Target, an SRPBCC domain-containing protein from Dyadobacter: METKRIEEAILINAPAEKIWQVITEDKYNRDWLIEFGAGNIADTDWHEGSKALFMDESKSGMAGVIEESRPFEKITVAYTGIVTDGEEDYESEMAQQMNGYREVYILEEKGDAVRLSISCDMDKEYYDDMAAAWRKALEKMKELSENL

Starting minibinder: MLLGEGFKRRQKKFLEPMIERILSANEKEFLQFYDREKNVLLNLFKQYLSKEEIEEIEKEAEKVEGEAGRNYKKFTLLAKKGRKKLKELE

Backbone model:
Amino acid sequence: METKRIEEAILINAPAEKIWQVITEDKYNRDWLIEFGAGNIADTDWHEGSKALFMDESKSGMAGVIEESRPFEKITVAYTGIVTDGEEDYESEMAQQMNGYREVYILEEKGDAVRLSISCDMDKEYYDDMAAAWRKALEKMKELSENL
Amino acid sequence: MLLGEGFKRRQKKFLEPMIERILSANEKEFLQFYDREKNVLLNLFKQYLSKEEIEEIEKEAEKVEGEAGRNYKKFTLLAKKGRKKLKELE
């Protein structure tokens, strides 16, 4: 599978702690996950070592682990499989193709503001659509964070 | 993060070659990957085939003696019907 890495960033006029809430708390993250499709959820506690499932309304999507979680600084999600119709799958060829895909969130203090950067492995075919979705999601995260 | 329509397109791109792999395999070859792939394949076929279509296929496959033969017949019938359904969606 040929891949291309999405790199997108946005400057947010809010403390890193508030941005962290917007990323990790269900009541906020459902509002920016919608940019990737209706009814999307993150099923994880975002703690290092925890399982993470990212699913749409059909309970289909991506499965992985929170490989690294440094509060207010960094999250790395390492994908290891998929979910189909609510069933986790780590063994099929489709699931195995996800191994090595990573999604990284970085918060960097920039004076009184914080830069939120995402870096995400993506199948080349989906790069344009998903990069656009990430740009919209980052704008929503900025809006949410600045109004907390 | 690949969700929604993007994920569904990825699922389709996986399913199409697997359909051809199933239809080109003899029973012995099919069984080499059956255990690993069966659950995801069935879940993917359910996205394109109605409950009634799947029940009809299962009933037809039950006519085959032996569990291995039944599974092979079931998945070849799923693959044939699934291939037809996927072409209708193009």
């Amino acid at each position: 599978m040929e891949t291309k890495r999405i790199e997108e960033a946005i400057l947010i006029n809010a403390p890193a702690e508030k941005i962290w809430q917007v990323i990790t708390e269900d009541k906020y993250n459902r509002d920016w996950l919608i940019e990737f499709g209706a009814g999307n959820i993150a099923d994880t506690d975002w703690h290092e070592g925890s399982k993470a499932l990212f699913m749409d309304e059909s309970k289909s999507g991506m499965a992985g682990v929170i490989e690294e979680s440094r509060p207010f600084e960094k999250i790395t999600v390492a994908y290891t499989g998929i979910v189909t119709d609510g069933e986790e799958d780590y063994e099929s060829e489709m699931a195995q193709q996800m191994n090595g895909y990573r999604e990284v969130y970085i918060l960097e203090e920039k004076g009184d503001a914080v830069r939120l950067s995402i870096s995400c492995d993506m199948d080349k075919e989906y790069y344009d659509d998903m990069a656009a979705a990430w740009r919209k999601a980052l704008e929503k995260m900025k809006e949410l964070s600045e109004n907390l | 993060m690949l969700l929604g329509e993007g994920f569904k397109r990825r699922q389709k791109k996986f399913l199409e070659p697997m359909i051809e792999r199933i239809l080109s395999a003899n029973e012995k070859e099919f069984l080499q990957f059956y255990d690993r792939e069966k659950n995801v394949l069935l879940n993917l076929f359910k996205q394109y085939l109605s409950k009634e279509e799947i029940e009809e296929i299962e009933k037809e496959a039950e006519k085959v003696e032996g569990e291995a033969g039944r599974n092979y017949k079931k998945f070849t019938l799923l693959a044939k019907k699934g291939r037809k359904k996927l072409k209708e969606l193009e």

All structures and outcomes below were predicted computationally, and none was measured in an experiment.

## Variant 1: G6V

G6V, placed in the starting design, shifted predicted binding very favorably, and this variant became the incumbent. Gly6, in the binder's first helix, had only grazed target Tyr126, whereas valine packed against both Tyr126 and Met130. Its branched side chain probably covered a hydrophobic patch that glycine could not fill. Binder Met1 also reached target Trp134, and binder Leu2 traded target Tyr126 and Met130 for Met62.

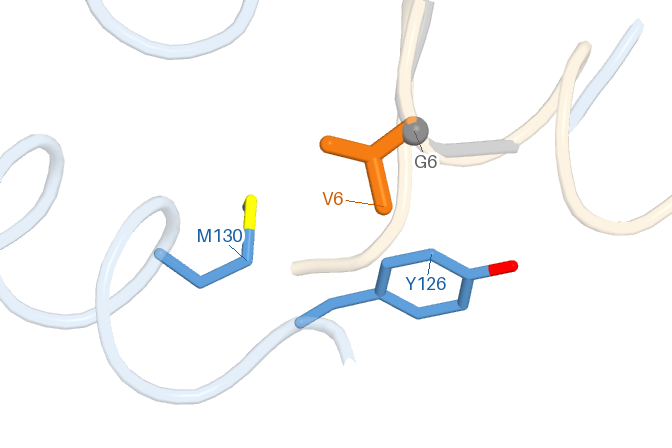
G6V beside target Tyr126 and Met130, with the old residue in gray, the new one in orange and target residues in blue. Here and below, any dashes link polar atoms that lie close in one sampled model; the discussion ignores those that don't recur across predictions.

## Variant 2: L44Y/Q47S

Predicted affinity after L44Y/Q47S stood about level with that of the incumbent, which was kept. In the binder's second helix, Leu44 had brushed target Met94 and Gln47 had brushed target Ser60. Neither replacement held a steady contact, suggesting that both positions were peripheral.

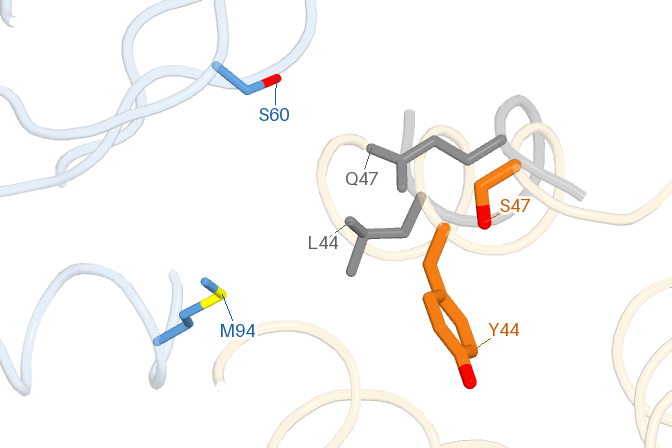
L44Y/Q47S with target Ser60 and Met94.

## Variant 3: L2M/F14Y

For variant L2M/F14Y, computed affinity was higher than the incumbent's, and both mutations were carried forward. In the binder's N-terminal loop, Met2 kept leucine's contacts with target Met62 and Met122 and added Met98, Tyr101 and Asp123. In the first helix, Tyr14 stayed against target Met94 but lacked phenylalanine's packing with Glu93. The longer, flexible methionine offered a plausible explanation, although neither mutation was tried alone.

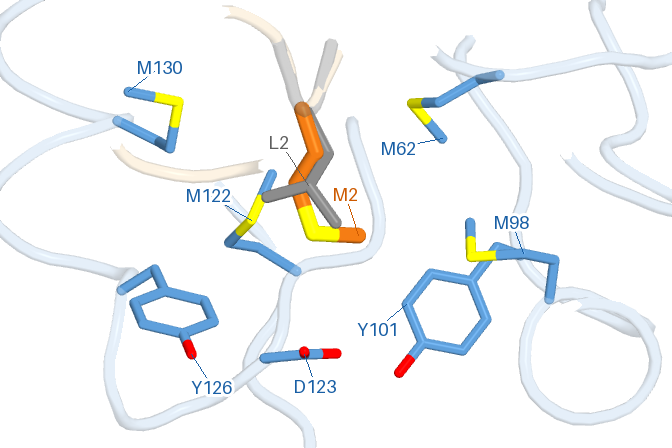
L2M among target Met62, Met98, Tyr101, Met122 and Asp123.

## Variant 4: M18I/R36E

Predicted affinity for the M18I/R36E variant fell sharply, and the incumbent stayed. Binder Arg36, in the second helix, had lain against target Glu91 and formed a salt bridge with Glu93. Glutamate did neither and may have been repelled by this acidic patch. Binder Ile18, in the first helix, also lost methionine's faint touch on target Glu93, so the cost could not be assigned to one mutation.

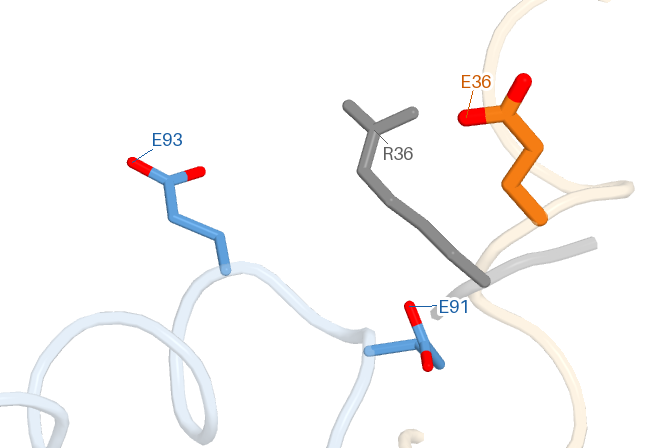
R36E with target Glu91 and Glu93.

## Variant 5: Y14R

Y14R, introduced into the incumbent, shifted modelled binding very unfavorably and was dropped. Binder residue 14 exchanged its packing against target Met94 for a salt bridge with Glu93. The binder moved on the target, and its Met2 left target Met62 and Tyr101. A charge pair apparently could not replace an aromatic ring resting on methionine.

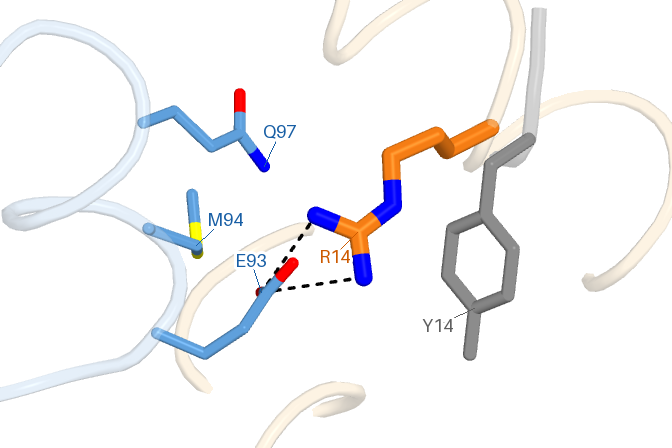
Y14R near target Glu93, Met94 and Gln97, with the old binder laid onto the new pose.

## Variant 6: M2I/R10F

Computed affinity after M2I/R10F roughly matched that of the incumbent, which remained. Binder Ile2 gave up target Met98, Tyr101 and Asp123 while gaining Met130. In the first helix, Phe10 lost arginine's salt bridge to target Asp123 but lay against Met94, Gln97, Met98 and Tyr126. The new nonpolar packing may have offset the losses.

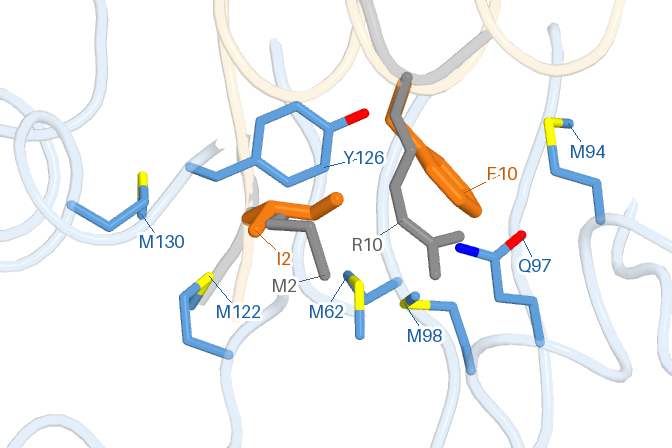
M2I/R10F among target Met62, Met94, Met98, Met122, Tyr126 and Met130.

## Variant 7: M2D/L3S

Variant M2D/L3S had lower predicted affinity than the incumbent and was set aside. Binder Met2 had occupied a methionine-rich site, and its loop neighbor Leu3 had rested on target Asn40, Phe54 and Met55. Neither replacement kept a stable contact, probably because short polar side chains favor water over these largely hydrophobic surfaces.

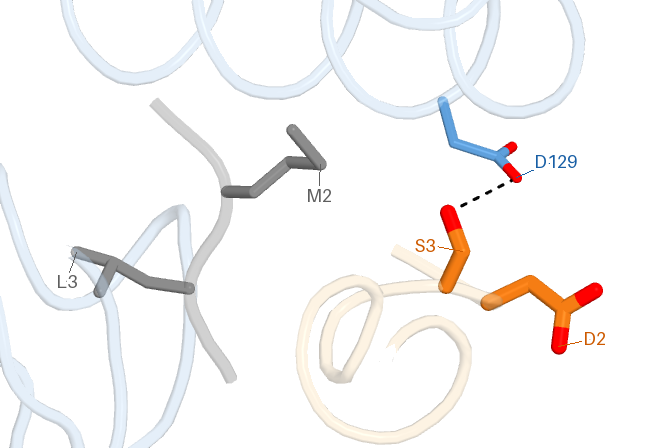
M2D/L3S with target Asp129, the old binder laid onto the new pose.

## Variant 8: R10S/E37W

Predicted affinity for the R10S/E37W variant dropped steeply, and neither mutation was kept. Binder Arg10 had paired with target Asp123 and leaned on Tyr126. Binder Glu37, in the second helix, had touched target Ser92 and hydrogen-bonded to the Glu93 backbone. The variant could not be placed reliably on the target, so no new contacts were available to explain the result.

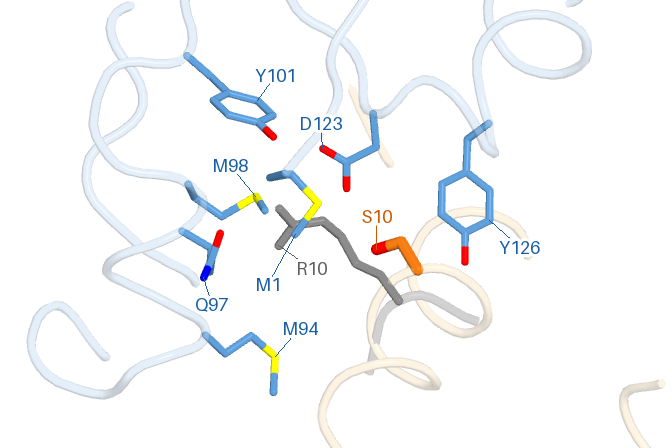
R10S with target Met94, Gln97, Tyr101, Asp123 and Tyr126.

## Variant 9: K13Q/V40F

K13Q/V40F, added to the incumbent, moved predicted binding unfavorably and was discarded. In the first helix, binder Gln13 replaced a salt bridge to target Glu125 with hydrogen bonds to Glu125 and Tyr126. In the second, Phe40 kept target Ile82 and Ser92, lost Asp89 and reached Thr84 and Met94, while binder Asn43 lost a hydrogen bond to target Thr84. Either the missing charge or crowding by the ring could have outweighed the added contacts.

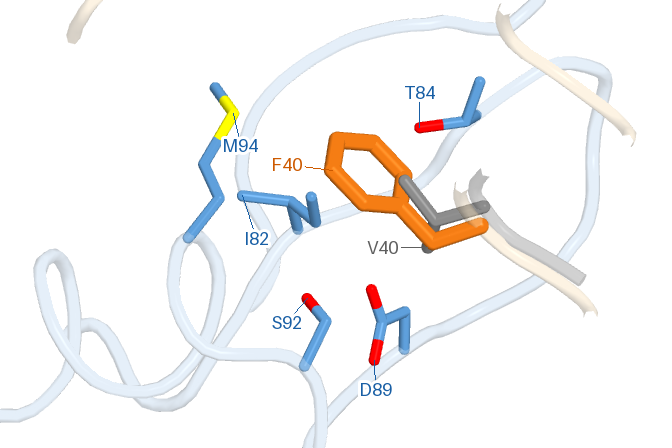
V40F with target Ile82, Thr84, Asp89, Ser92 and Met94.

## Variant 10: R9V/Q11S

Modelled affinity after R9V/Q11S stood above the incumbent's, and both first-helix mutations were carried forward. Binder Val9 still met target Tyr126, without arginine's salt bridge to Asp129, and Ser11 touched target Met94 as glutamine had. Binder Phe7 gained packing against target Thr84 and Met94. The smaller serine, a helical turn away, may have let that ring settle, though this pair did not separate the two effects.

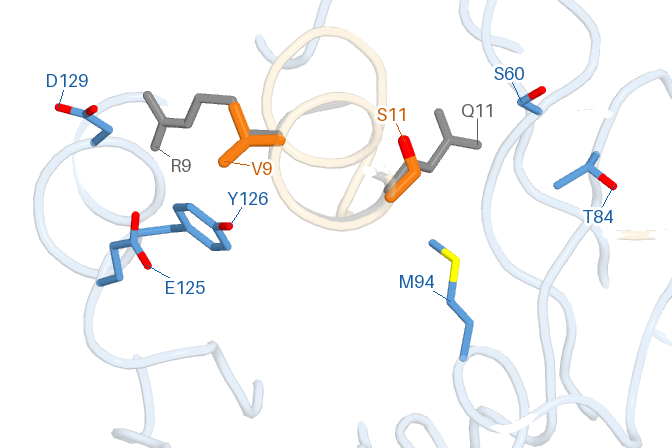
R9V/Q11S with target Thr84, Met94, Tyr126 and Asp129.

## Variant 11: K8H/V9R

For variant K8H/V9R, predicted affinity was similar to the incumbent's, so nothing was adopted. Binder His8, in the first helix, hydrogen-bonded to target Asp56 and Ser58, where lysine had held no steady contact. The restored Arg9 lay against target Tyr126 without regaining its salt bridge. The new hydrogen bonds may have done little more than replace bonds to water.

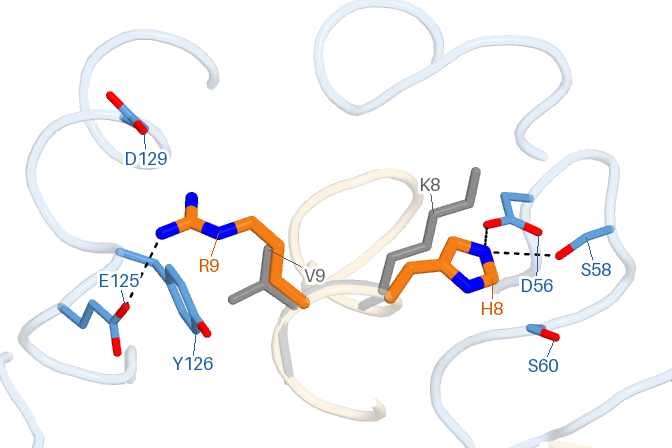
K8H/V9R with target Asp56, Ser58, Tyr126 and Asp129.

## Variant 12: M1F/F7D

Computed affinity for the M1F/F7D variant went far down, and the incumbent was retained. At the binder's N-terminus, Phe1 kept target Phe36 and a backbone hydrogen bond to Glu103 but lost Leu33, Phe54 and Trp134. In the first helix, Phe7 had covered target Ser60, Gly61, Ile82, Thr84 and Met94, whereas aspartate only skimmed Tyr126 in a displaced pose. Two hydrophobic anchors seemed to have been disrupted together.

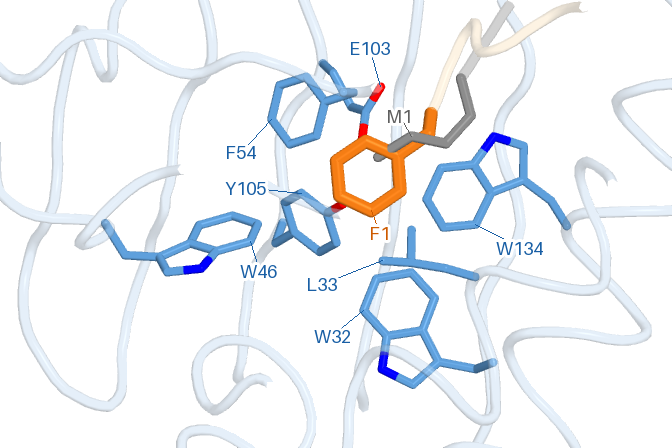
M1F among target Trp32, Leu33, Phe54, Glu103 and Trp134.

## Variant 13: M2A/R10M

M2A/R10M, placed in the incumbent, shifted expected binding unfavorably and was not kept. Binder Ala2 lost target Met62, Met98, Tyr101 and Met122 and merely grazed Phe36 and Gly37, while binder Met1 and Leu3 also shed contacts. Met10 traded arginine's polar bonds with target Tyr101 and Asp123 for packing against Met94 and Tyr126. Alanine was plausibly too short to hold the loop in place.

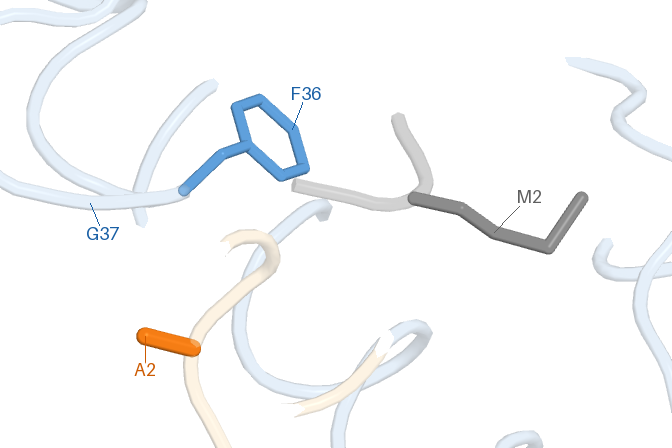
M2A near target Phe36 and Gly37, with the old binder laid onto the new pose.

## Variant 14: Y14R/K46R

Predicted affinity after Y14R/K46R stood far below that of the incumbent, which stayed. Binder Tyr14 had rested on target Glu93 and Met94, while Lys46, in the second helix, had no lasting target contact. No dependable pose emerged, but the large predicted cost of Y14R alone in variant 5 made it the likelier cause.

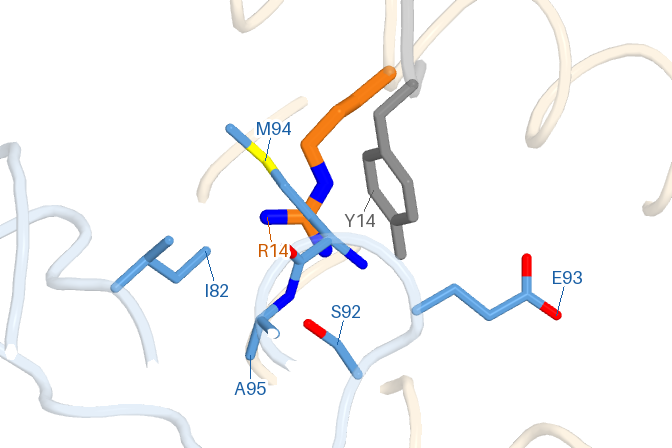
Y14R near target Ser92, Glu93 and Met94, with the variant laid onto the earlier pose.

## Variant 15: K8H

Variant K8H was similar to the incumbent in computed affinity and was not adopted. Neither lysine nor histidine engaged the target steadily here, so the hydrogen bonds of variant 11 did not recur. Comparing the two variants suggested that V9R was also roughly neutral, pointing indirectly to Q11S as the useful change in variant 10.

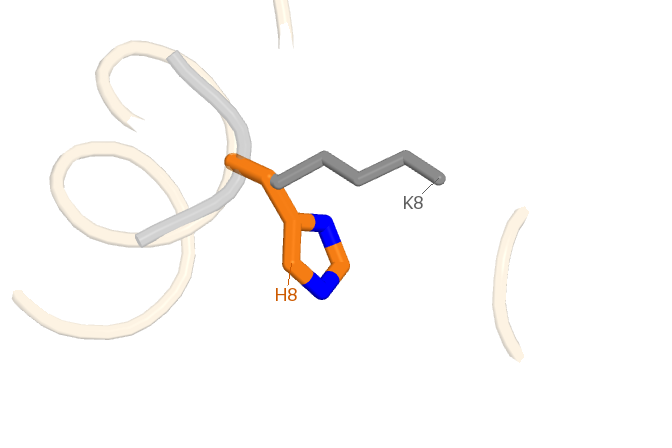
K8H on the binder, with no target residue near enough to be drawn.

## Variant 16: M1P/R10M

Predicted affinity for the M1P/R10M variant stayed about the same, and the incumbent was kept. Binder Pro1 lost the backbone hydrogen bond to target Glu103 but preserved packing with Leu33, Phe36, Phe54 and Trp134. Met10 replaced arginine's polar bonds with nonpolar contacts to target Met94, Met98 and Tyr126. At position 1, fitting the hydrophobic pocket appeared to matter more than the hydrogen bond.

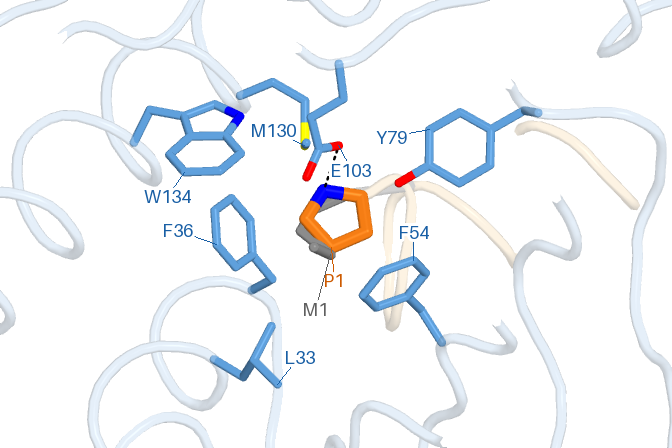
M1P among target Leu33, Phe36, Phe54, Glu103 and Trp134.

## Variant 17: S11I/V40K

S11I/V40K, built into the incumbent, moved predicted binding very unfavorably and was dropped. Binder Ser11 had touched target Met94, and Val40 had nestled against target Ile82, Asp89 and Ser92. The variant's placement was too uncertain to yield contacts. Crowding at position 11 or burial of a charge at position 40 remained conjectures.

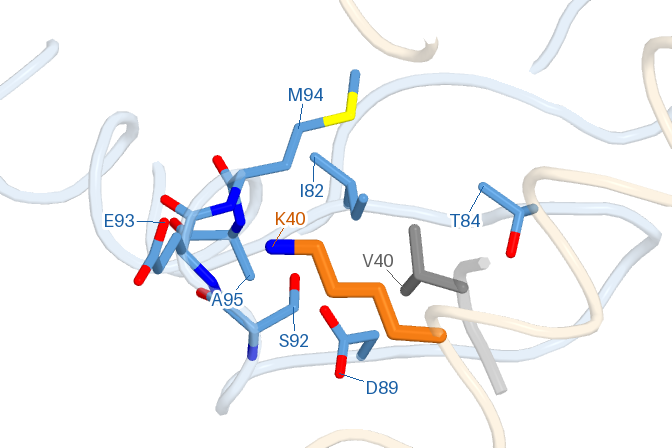
V40K near target Ile82, Asp89 and Ser92, with the variant laid onto the earlier pose.

## Variant 18: R10M

Modelled affinity after R10M stood about level with that of the incumbent, which kept Arg10. Methionine gave up the hydrogen bond to target Tyr101 and the salt bridge to Asp123, but packed against Met94, Met98 and Tyr126 in an apparently even exchange. This implicated M2A in the decline of variant 13 and suggested that M1P had been close to neutral.

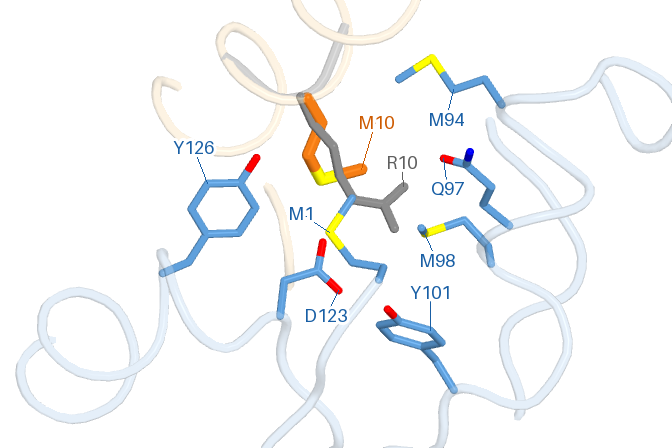
R10M with target Met94, Met98, Tyr101, Asp123 and Tyr126.

## Variant 19: V9L/E37D

For variant V9L/E37D, predicted affinity resembled the incumbent's, and neither mutation was adopted. Binder Leu9 met target Tyr126 as valine had, and Asp37 kept target Ser92 and the hydrogen bond to the Glu93 backbone. Binder Arg36 lost its salt bridge to target Glu93, hinting that losing this bridge was not enough to explain variant 4.

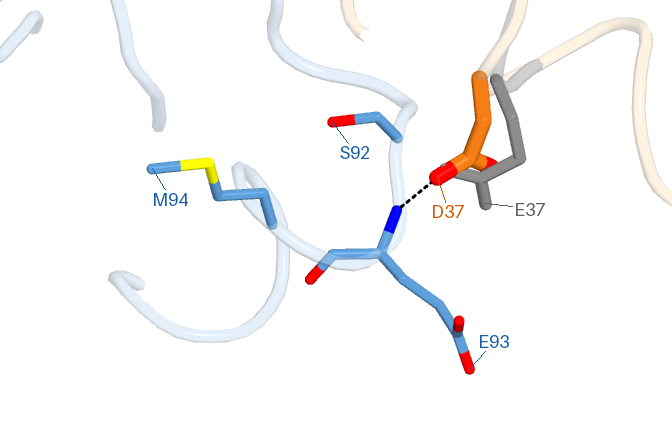
E37D with target Ser92, Glu93 and Met94.

## Final design

The best design was variant 10, which carried L2M/G6V/R9V/Q11S/F14Y and was predicted to bind far better than the start, with a confidently modelled interface.

Final sequence: MMLGEVFKVRSKKYLEPMIERILSANEKEFLQFYDREKNVLLNLFKQYLSKEEIEEIEKEAEKVEGEAGRNYKKFTLLAKKGRKKLKELE

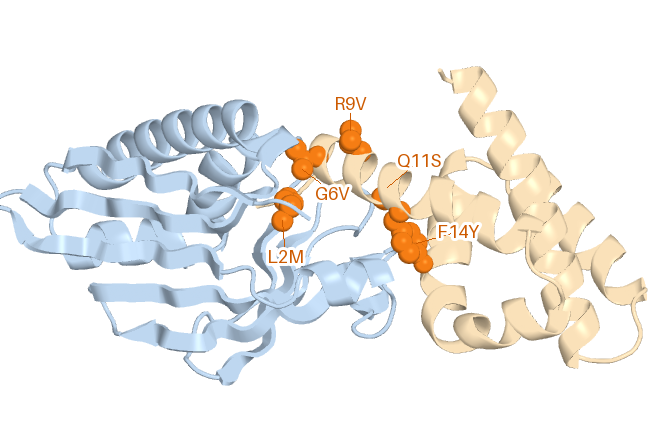
The whole final complex, with the target in pale blue, the binder in pale orange and side chains that differ from the start as orange spheres.

## What the predictions favored

The predictions favored a hydrophobic N-terminal loop on the binder. Position 1 suited methionine or proline against target Leu33, Phe36, Phe54 and Trp134. Position 2 suited a sizeable nonpolar side chain such as methionine among target Met62, Met98, Tyr101 and Met122, while binder Leu3 covered target Phe54 and Met55.

In the first helix, the clearest gain came from binder Val6 against target Tyr126 and Met130. Aromatic residues at positions 7 and 14 and a small one at 11 gathered around target Met94. Position 10 accepted arginine or a large nonpolar residue, and positions 8 and 9 were tolerant. At the acidic rim, binder Lys13 paired with target Glu125, and binder Arg21 and Arg36 with target Glu93. The second helix also supplied glutamate or aspartate at 37 for a hydrogen bond to the target backbone, a compact Val40 against target Ile82, and Asn43 bonded to target Thr84 and Glu87.

The predictions argued most directly against arginine at binder position 14 and a very short side chain at 2. Other warnings came only from paired mutations: short polar residues at 2, 3, 7 or 10, phenylalanine at 1, isoleucine at 11 or 18, loss of charge at 13, an acid at 36, tryptophan at 37, and bulk or charge at 40.